A glutamate projects from a helical face otherwise rich in alanine and glycine, the most distinctive residue of this site on a DUF937 domain-containing protein. The binder is a 63-residue minibinder that lays two helices against it. Every structure and every effect on binding described here is predicted by computation, not measured.

Target: MDIVADLMKLSGTGDNLTLISKAVGGDANAVRSALGMGLPMIVGSMATTAAKPDGAGVLTKMMAQAGGSSPLDNLSGFLGGSQAAAGPAMISTLFGSQLAPVQNAIAQKTGLPPETVGRVLAIAAPMVLAYLGKMMGGQKTDTAGLTGLLGEQSAAALAGSPDAAALMQQLTGAQPEAGSGGIAGMFKKMLGK

Starting binder: DDDDDDKIRELREALRLNARAARRFRRRIRRDDGDGGGEAKMIAYRFLLHIQIILLQEYIKLL

Predicted starting complex, target first:
Amino acid sequence: MDIVADLMKLSGTGDNLTLISKAVGGDANAVRSALGMGLPMIVGSMATTAAKPDGAGVLTKMMAQAGGSSPLDNLSGFLGGSQAAAGPAMISTLFGSQLAPVQNAIAQKTGLPPETVGRVLAIAAPMVLAYLGKMMGGQKTDTAGLTGLLGEQSAAALAGSPDAAALMQQLTGAQPEAGSGGIAGMFKKMLGK
Amino acid sequence: DDDDDDKIRELREALRLNARAARRFRRRIRRDDGDGGGEAKMIAYRFLLHIQIILLQEYIKLL
């Protein structure tokens, strides 16, 4: 079970890609590429969120806002409905101060305007959350369950997407820690072998 | 405090599961030798370690 692979199949081809491309105002090939980078970034951001204080609660609220199943079963109805309006708030919460850098990096790779990438991400995030809600199957959404699932899904997504992996590495490295000579730097070197 | 005990238990389990996922992923990297995927797989592994650090920081705050 691979969230990113399944959603790329659902949203990156055929009628659904056409619907998304029209809704965001972008070329279908460029939108597909933006989804290919954006979905791994969203899953990775959710994994990070789940590990933080109250993050499981935040994700649980977002899964409830994604409204059960609507984006996965009826994309046209989702895009035309009020639940689509929650997407911008979801990506702001998930990415925080990293939202603009993510939008800009994807825009550079795809040729889309950053604003259009933002609209792609705002559609993609509810789809990931709806898929995650289905995978959890009504199970309790505690830190261990969410982090375990999202960690595995993030690693799979990044391993399969060199562009997303490079972007994620840039974003996690853009907040420099104490210099490479510190204790944290020593741990990173040891773990890197 | 009962809430802290539940949170500590949750974080300990999260740490255990994430460490297992990281070890499993690292083992796959050592078996795989494809040049096109090797760097992305190492980045994915480092991302799991990044998650581990966040979990440890939260766990330590509750001790």

Each variant is compared with its parent, the best design up to that point. All edits are in the binder, and target residues are labelled as such.

## Variant 1: E10M/A14V

In the first helix, E10 hydrogen-bonds to target T143 despite lying near the like-charged D142, and A14 packs against target T143 and A144. The variant is a far poorer predicted binder. V14 touches target A144 and T147, but M10 finds no lasting contact. Losing the hydrogen bond may cost more than relieving the repulsion gains.

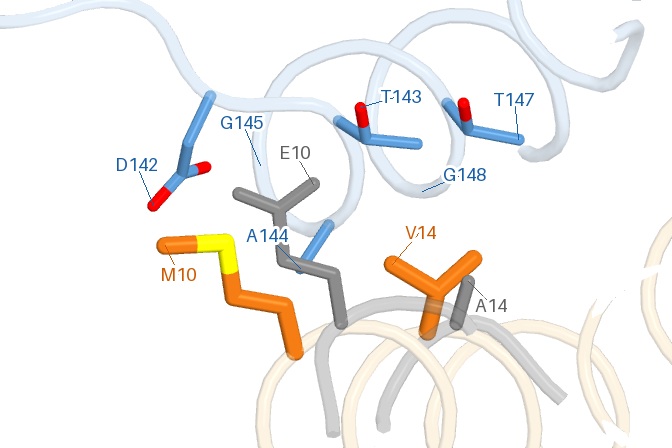
E10M/A14V near target D142, T143, A144 and T147, with old side chains gray, new ones orange and target residues blue. Here and below, any dashes link polar atoms that lie close in one sampled model; only those that persist from model to model count as bonds in the text.

## Variant 2: A14L/R46H

A14 sits against target T143 and A144, while R46, in the second helix, hydrogen-bonds to target Q169. Together these edits give a much poorer predicted binder, with no reliable placement on the target. Leucine may crowd a space suited to alanine, though the two effects cannot be separated.

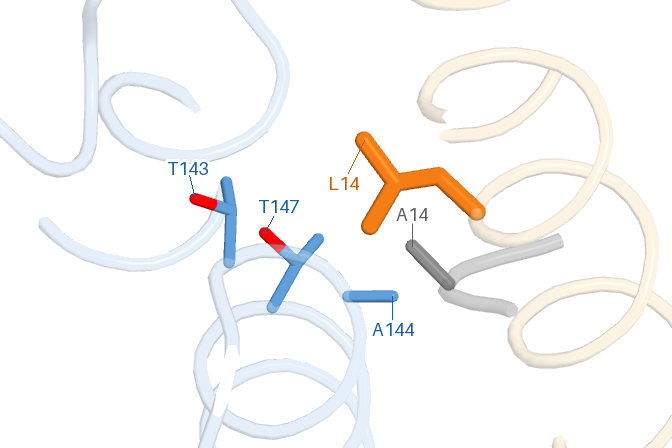
A14L beside target T143, A144 and T147.

## Variant 3: L17W/R26Q

L17 rests on target A144, and R26 has no regular partner on the target. The result is again a far poorer predicted binder. W17 lies over target G148, while E10 loses its packing on target D142 and E13 on target A144. The bulky indole may lever the first helix away.

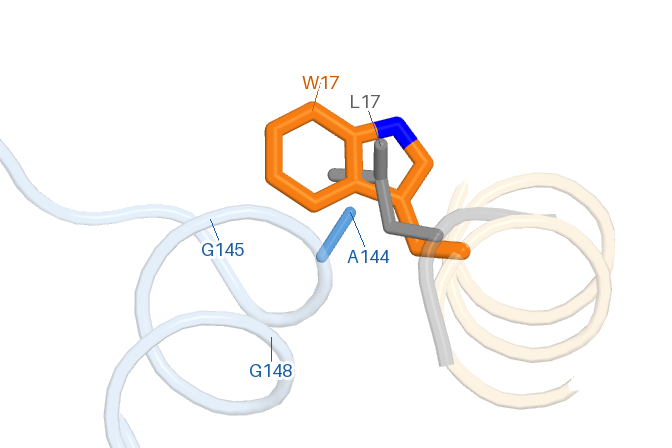
L17W near target A144, G145 and G148.

## Variant 4: R26D/R46Y/I51V

R26 lies outside the interface, R46 bonds to target Q169, and I51 packs on target A47 and T48. This is a much poorer predicted binder. Its position is too uncertain for contacts to be read, so the cause remains open.

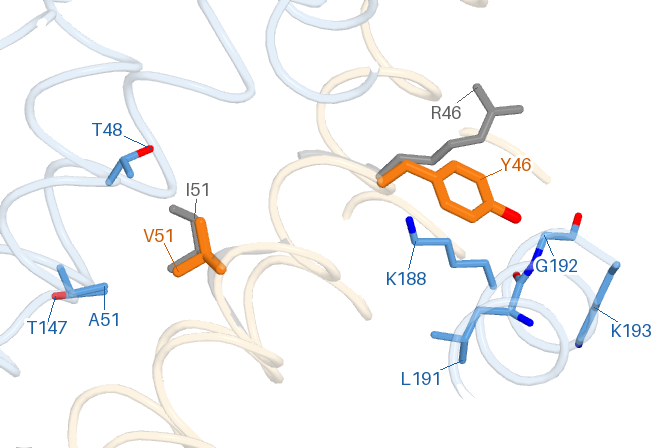
R46Y/I51V superimposed on the parent's pose, with target T48, A51 and L191.

## Variant 5: A14Q/R26Y/I51T

The edits replace A14, against target T143 and A144, the non-contacting R26, and I51, against target A47 and T48. They yield a far poorer predicted binder. Q14 hydrogen-bonds to target T147 and the backbone of target A50, but T51 only grazes the surface and E10 no longer packs on target D142. New hydrogen bonds may not repay lost nonpolar packing.

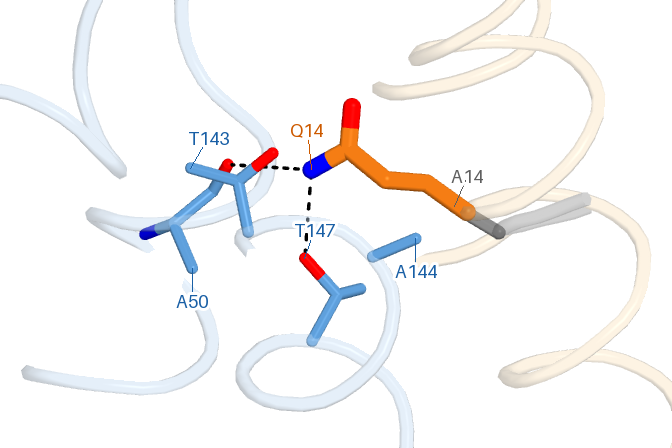
A14Q among target A50, T143, A144 and T147.

## Variant 6: F47H/Q52R/E58Q

F47 nestles among target G44, A47, S154, L158 and M168. Q52 makes no lasting contact, and E58 leans on target P53. The variant is a better predicted binder and becomes the parent.

H47 keeps a ring against target G44 and L158 while hydrogen-bonding to target S154. Q58 bonds to the backbone of target A51, and R52 stays free. Binder K7 gains a bond to target T143 as E10 loses one. Histidine plausibly suits a nonpolar hollow containing a hydroxyl, and glutamine can donate a hydrogen bond where glutamate cannot, but neither edit is tested alone.

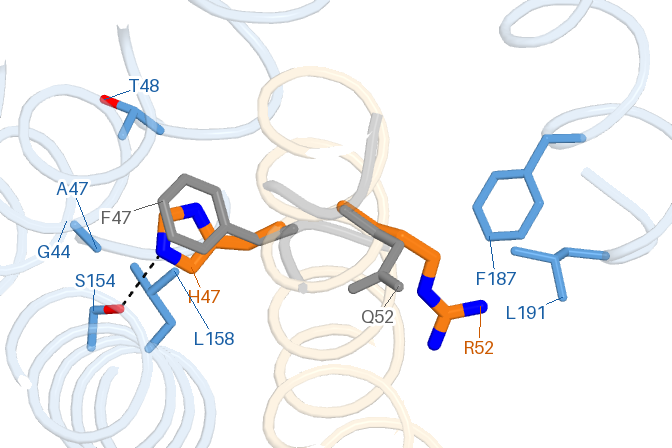
F47H/Q52R with target G44, A47, S154 and L158.

## Variant 7: E10F/E13T/A21L

E10 touches target D142 and bonds to the backbone of target T143, E13 packs on target A144, and A21 brushes target E152. As a predicted binder, the variant is about equal to the parent, which is retained. F10 packs on target T143 and A144, T13 keeps its predecessor's contact, and L21 reaches target G151 and E152. These gains may be offset by the loss of K7's hydrogen bond and some packing by A14 and F25.

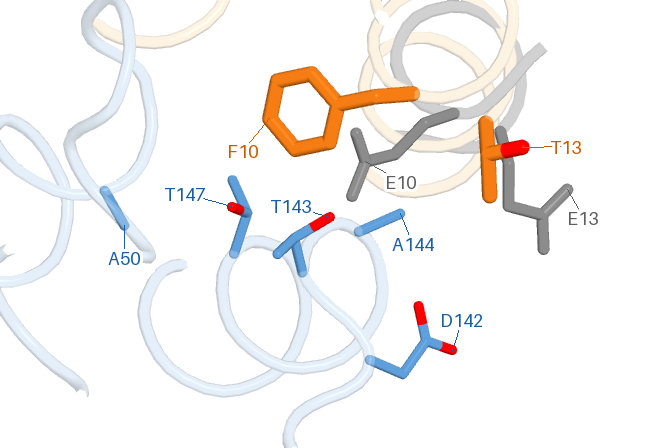
E10F/E13T near target D142, T143 and A144.

## Variant 8: R46F/L55Q/Q57R

R46 now only skims target Q169, L55 packs on target A51, and Q57 lightly touches target A178 and A184. A much poorer predicted binder results. F46 meets target L191, Q55 stays on target A51, R57 grazes target E177, and K7 loses its bond to target T143. A polar amide may be a poor partner for the alanine's methyl group, though the contacts single out no cause.

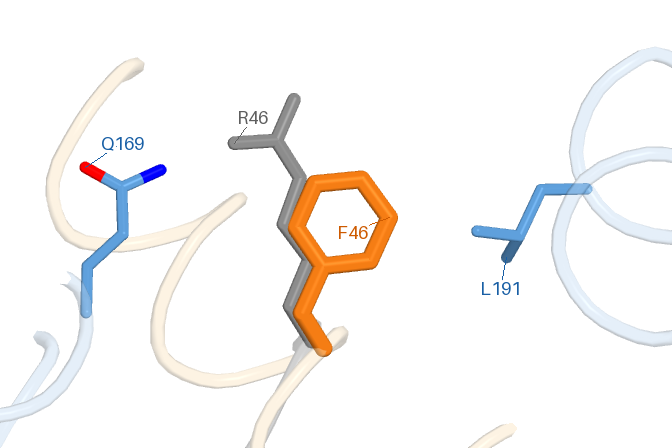
R46F with target Q169 and L191.

## Variant 9: R46Y/I54L

R46 has only its glancing contact with target Q169, whereas I54 packs on target T48, A51 and K52. The pair makes a better predicted binder and is carried forward. L54 keeps the same partners, and Y46 just reaches target I183. The gains appear elsewhere: H50 packs on target I183, I53 on target M186, and E10 regains its bond to target T143. The second helix may be settling more closely against the target's nonpolar side chains. R46Y also appears in variant 4, so its value cannot be judged apart from the accompanying edits.

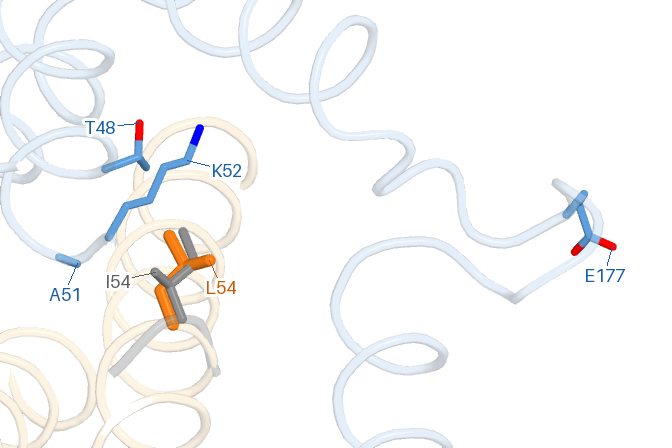
I54L against target T48, A51 and K52.

## Variant 10: E13D/A44E/Y46N

E13 lies on target A144, A44 fits against target A155, L158 and A159, and Y46 brushes target I183. The variant is a far poorer predicted binder, and no dependable complex emerges. A44E is a reasonable suspect, since it puts a larger, charged side chain into a close nonpolar contact.

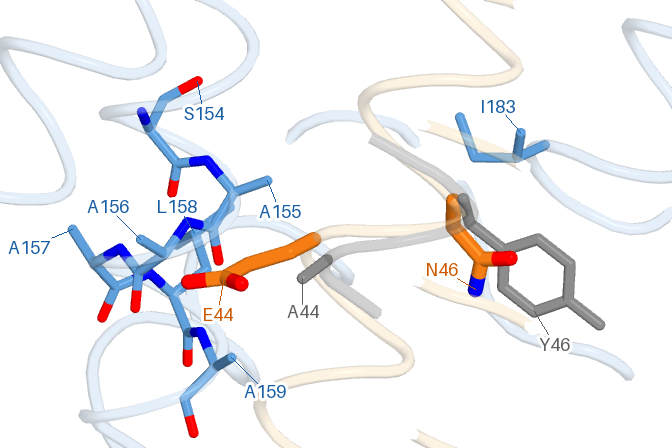
A44E/Y46N superimposed on the parent's pose, with target A155, L158, A159 and I183.

## Variant 11: E10N/F25L/I53L

E10 bonds to target T143, F25 covers target A155 and A159, and I53 packs on target M186 and F187. These modest substitutions produce a much poorer predicted binder. The whole binder shifts: L25 moves to target L167 and L171, L53 moves to target T48, A51 and K52, and N10 loses touch. The contacts of K7 and H50 also go. The original fit seems sensitive to side-chain shape, although the edit responsible is unknown.

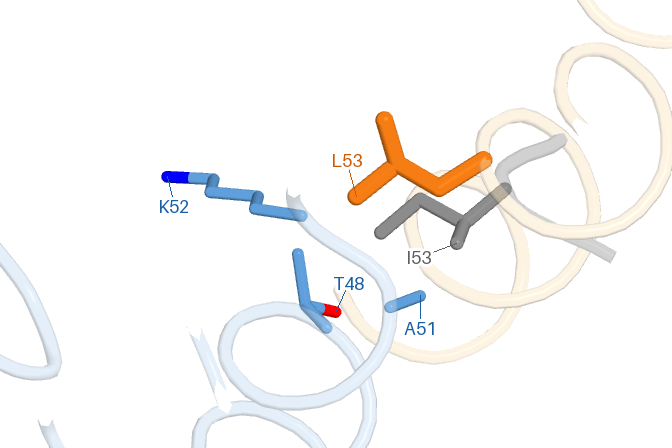
I53L with target T48, A51 and K52, the parent superimposed on the variant's pose.

## Variant 12: E10M/R20N/Y46F

E10 bonds to both side chain and backbone of target T143, R20 has no steady partner, and Y46 skims target I183. This too is a far poorer predicted binder, lacking a trustworthy pose. E10M recurs from variant 1, suggesting that methionine suits the position badly. Variant 7 shows, however, that glutamate can be replaced in some combinations.

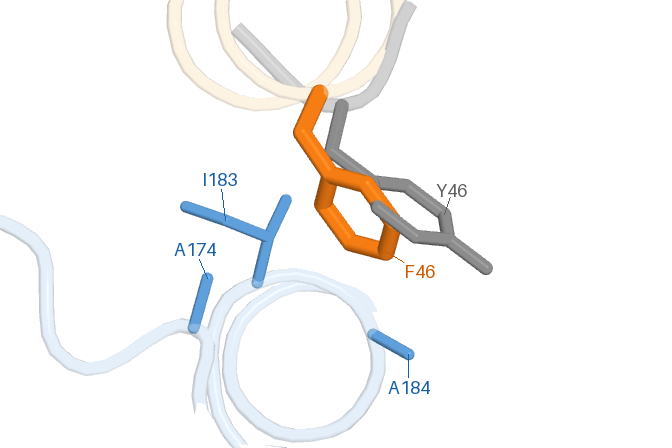
Y46F superimposed on the parent's pose, with target A174, I183 and A184.

## Variant 13: F25Y/A40W/H50T

F25 lies on target A155 and A159, A40 on target A159, and H50 on target I183. The variant is a poorer predicted binder. Y25 adds a bond to the backbone of target A156, and W40 extends to target P162 and A165, but T50 barely reaches target T48 and I183. Weaker packing at position 50, or the extra bulk at the other two, may outweigh the added contacts.

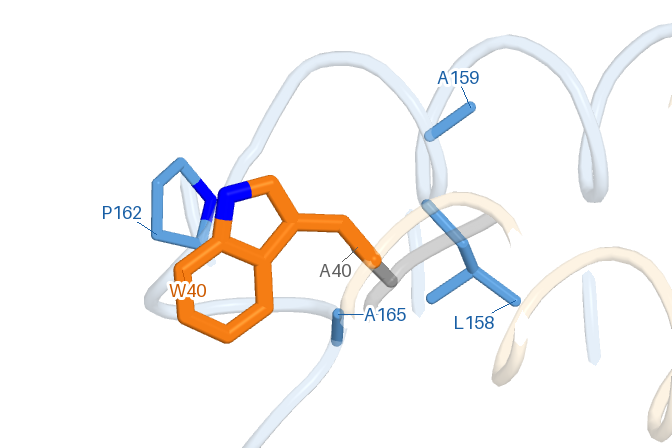
A40W near target L158, A159, P162 and A165.

## Variant 14: F25M/G37N

F25 packs on target A155 and A159, while G37, in the loop between the helices, has no lasting contact. These edits give a better predicted binder, the new parent. M25 keeps both partners, N37 brushes target A159, G160 and P162, and binder K41 now packs on target A159. Flexible methionine may fit the alanines more closely than a rigid ring, or asparagine may steady the loop.

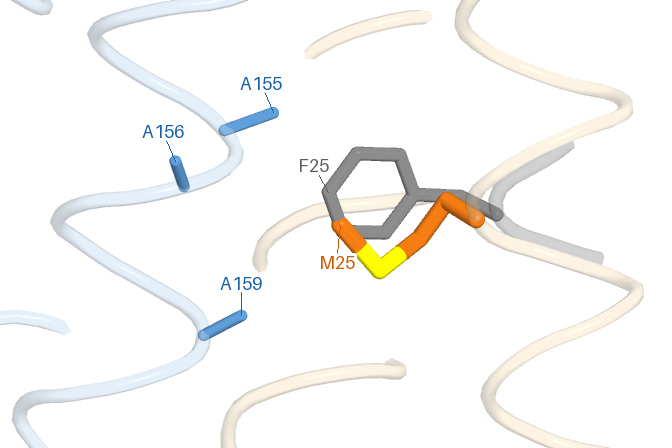
F25M beside target A155, A156 and A159.

## Variant 15: L17M/L54N/L55K

L17 lies over target G148, L54 against target T48, A51 and K52, and L55 against target A51. Replacing these leucines makes a far poorer predicted binder that cannot be placed with confidence. Polar residues at 54 and 55 probably weaken the nonpolar cover over target A51, and K55 may be repelled by target K52. L17M could also contribute.

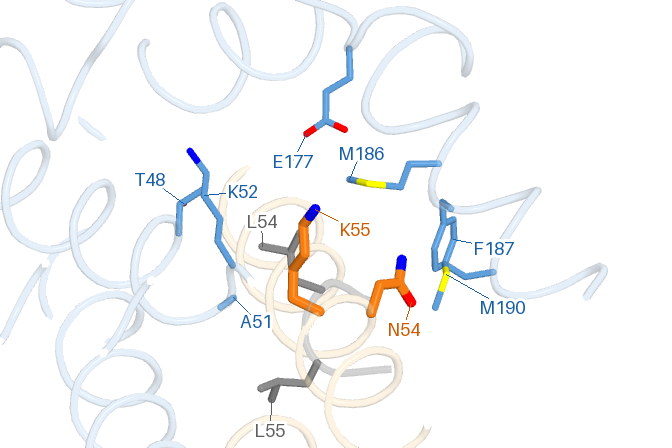
L54N/L55K with target T48, A51 and K52.

## The resulting design

The best design is variant 14, which carries F25M/G37N/R46Y/F47H/Q52R/I54L/E58Q. It is a far better predicted binder than the starting design, with a confidently modelled interface.

Final binder: DDDDDDKIRELREALRLNARAARRMRRRIRRDDGDGNGEAKMIAYYHLLHIRILLLQQYIKLL

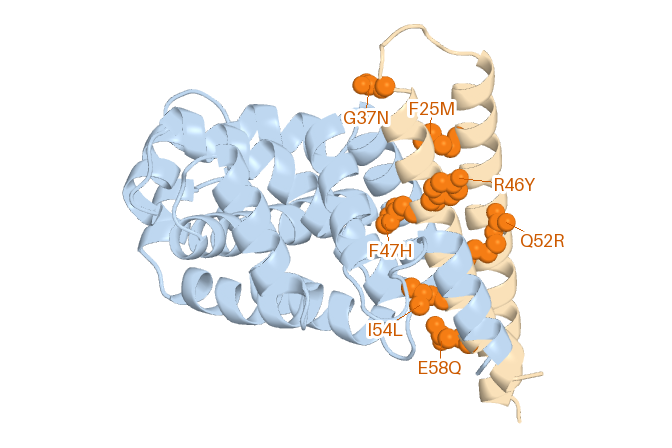
The final complex, with the target pale blue, the binder pale orange and side chains that differ from the start as orange spheres.

## What the target wants

The predictions favor close nonpolar packing with a few well-placed polar groups, though grouped edits leave each individual preference an inference. Along the first helix, K7 and E10 bond to target T143, a small A14 and a leucine at 17 fit the surface at target A144 and G148, and M25 covers target A155 and A159. R24 forms a salt bridge with the projecting target glutamate, E152, although no variant tests it.

Along the second helix, the favored pattern is alanine at 40 and 44, histidine at 47 to reach target S154, and aliphatic side chains at 51, 54 and 55 over target A47, T48 and A51. Y46, L49, H50 and I53 pack on the nonpolar patch of target I183, M186, F187 and M190, and Q58 bonds to the target backbone at A51 and K52.

The predictions argue against enlarging positions 14, 17 or 40, placing charge at 44, or making 51, 54 or 55 polar. On this alanine- and glycine-rich face, an added contact appears to help only when the existing fit is preserved.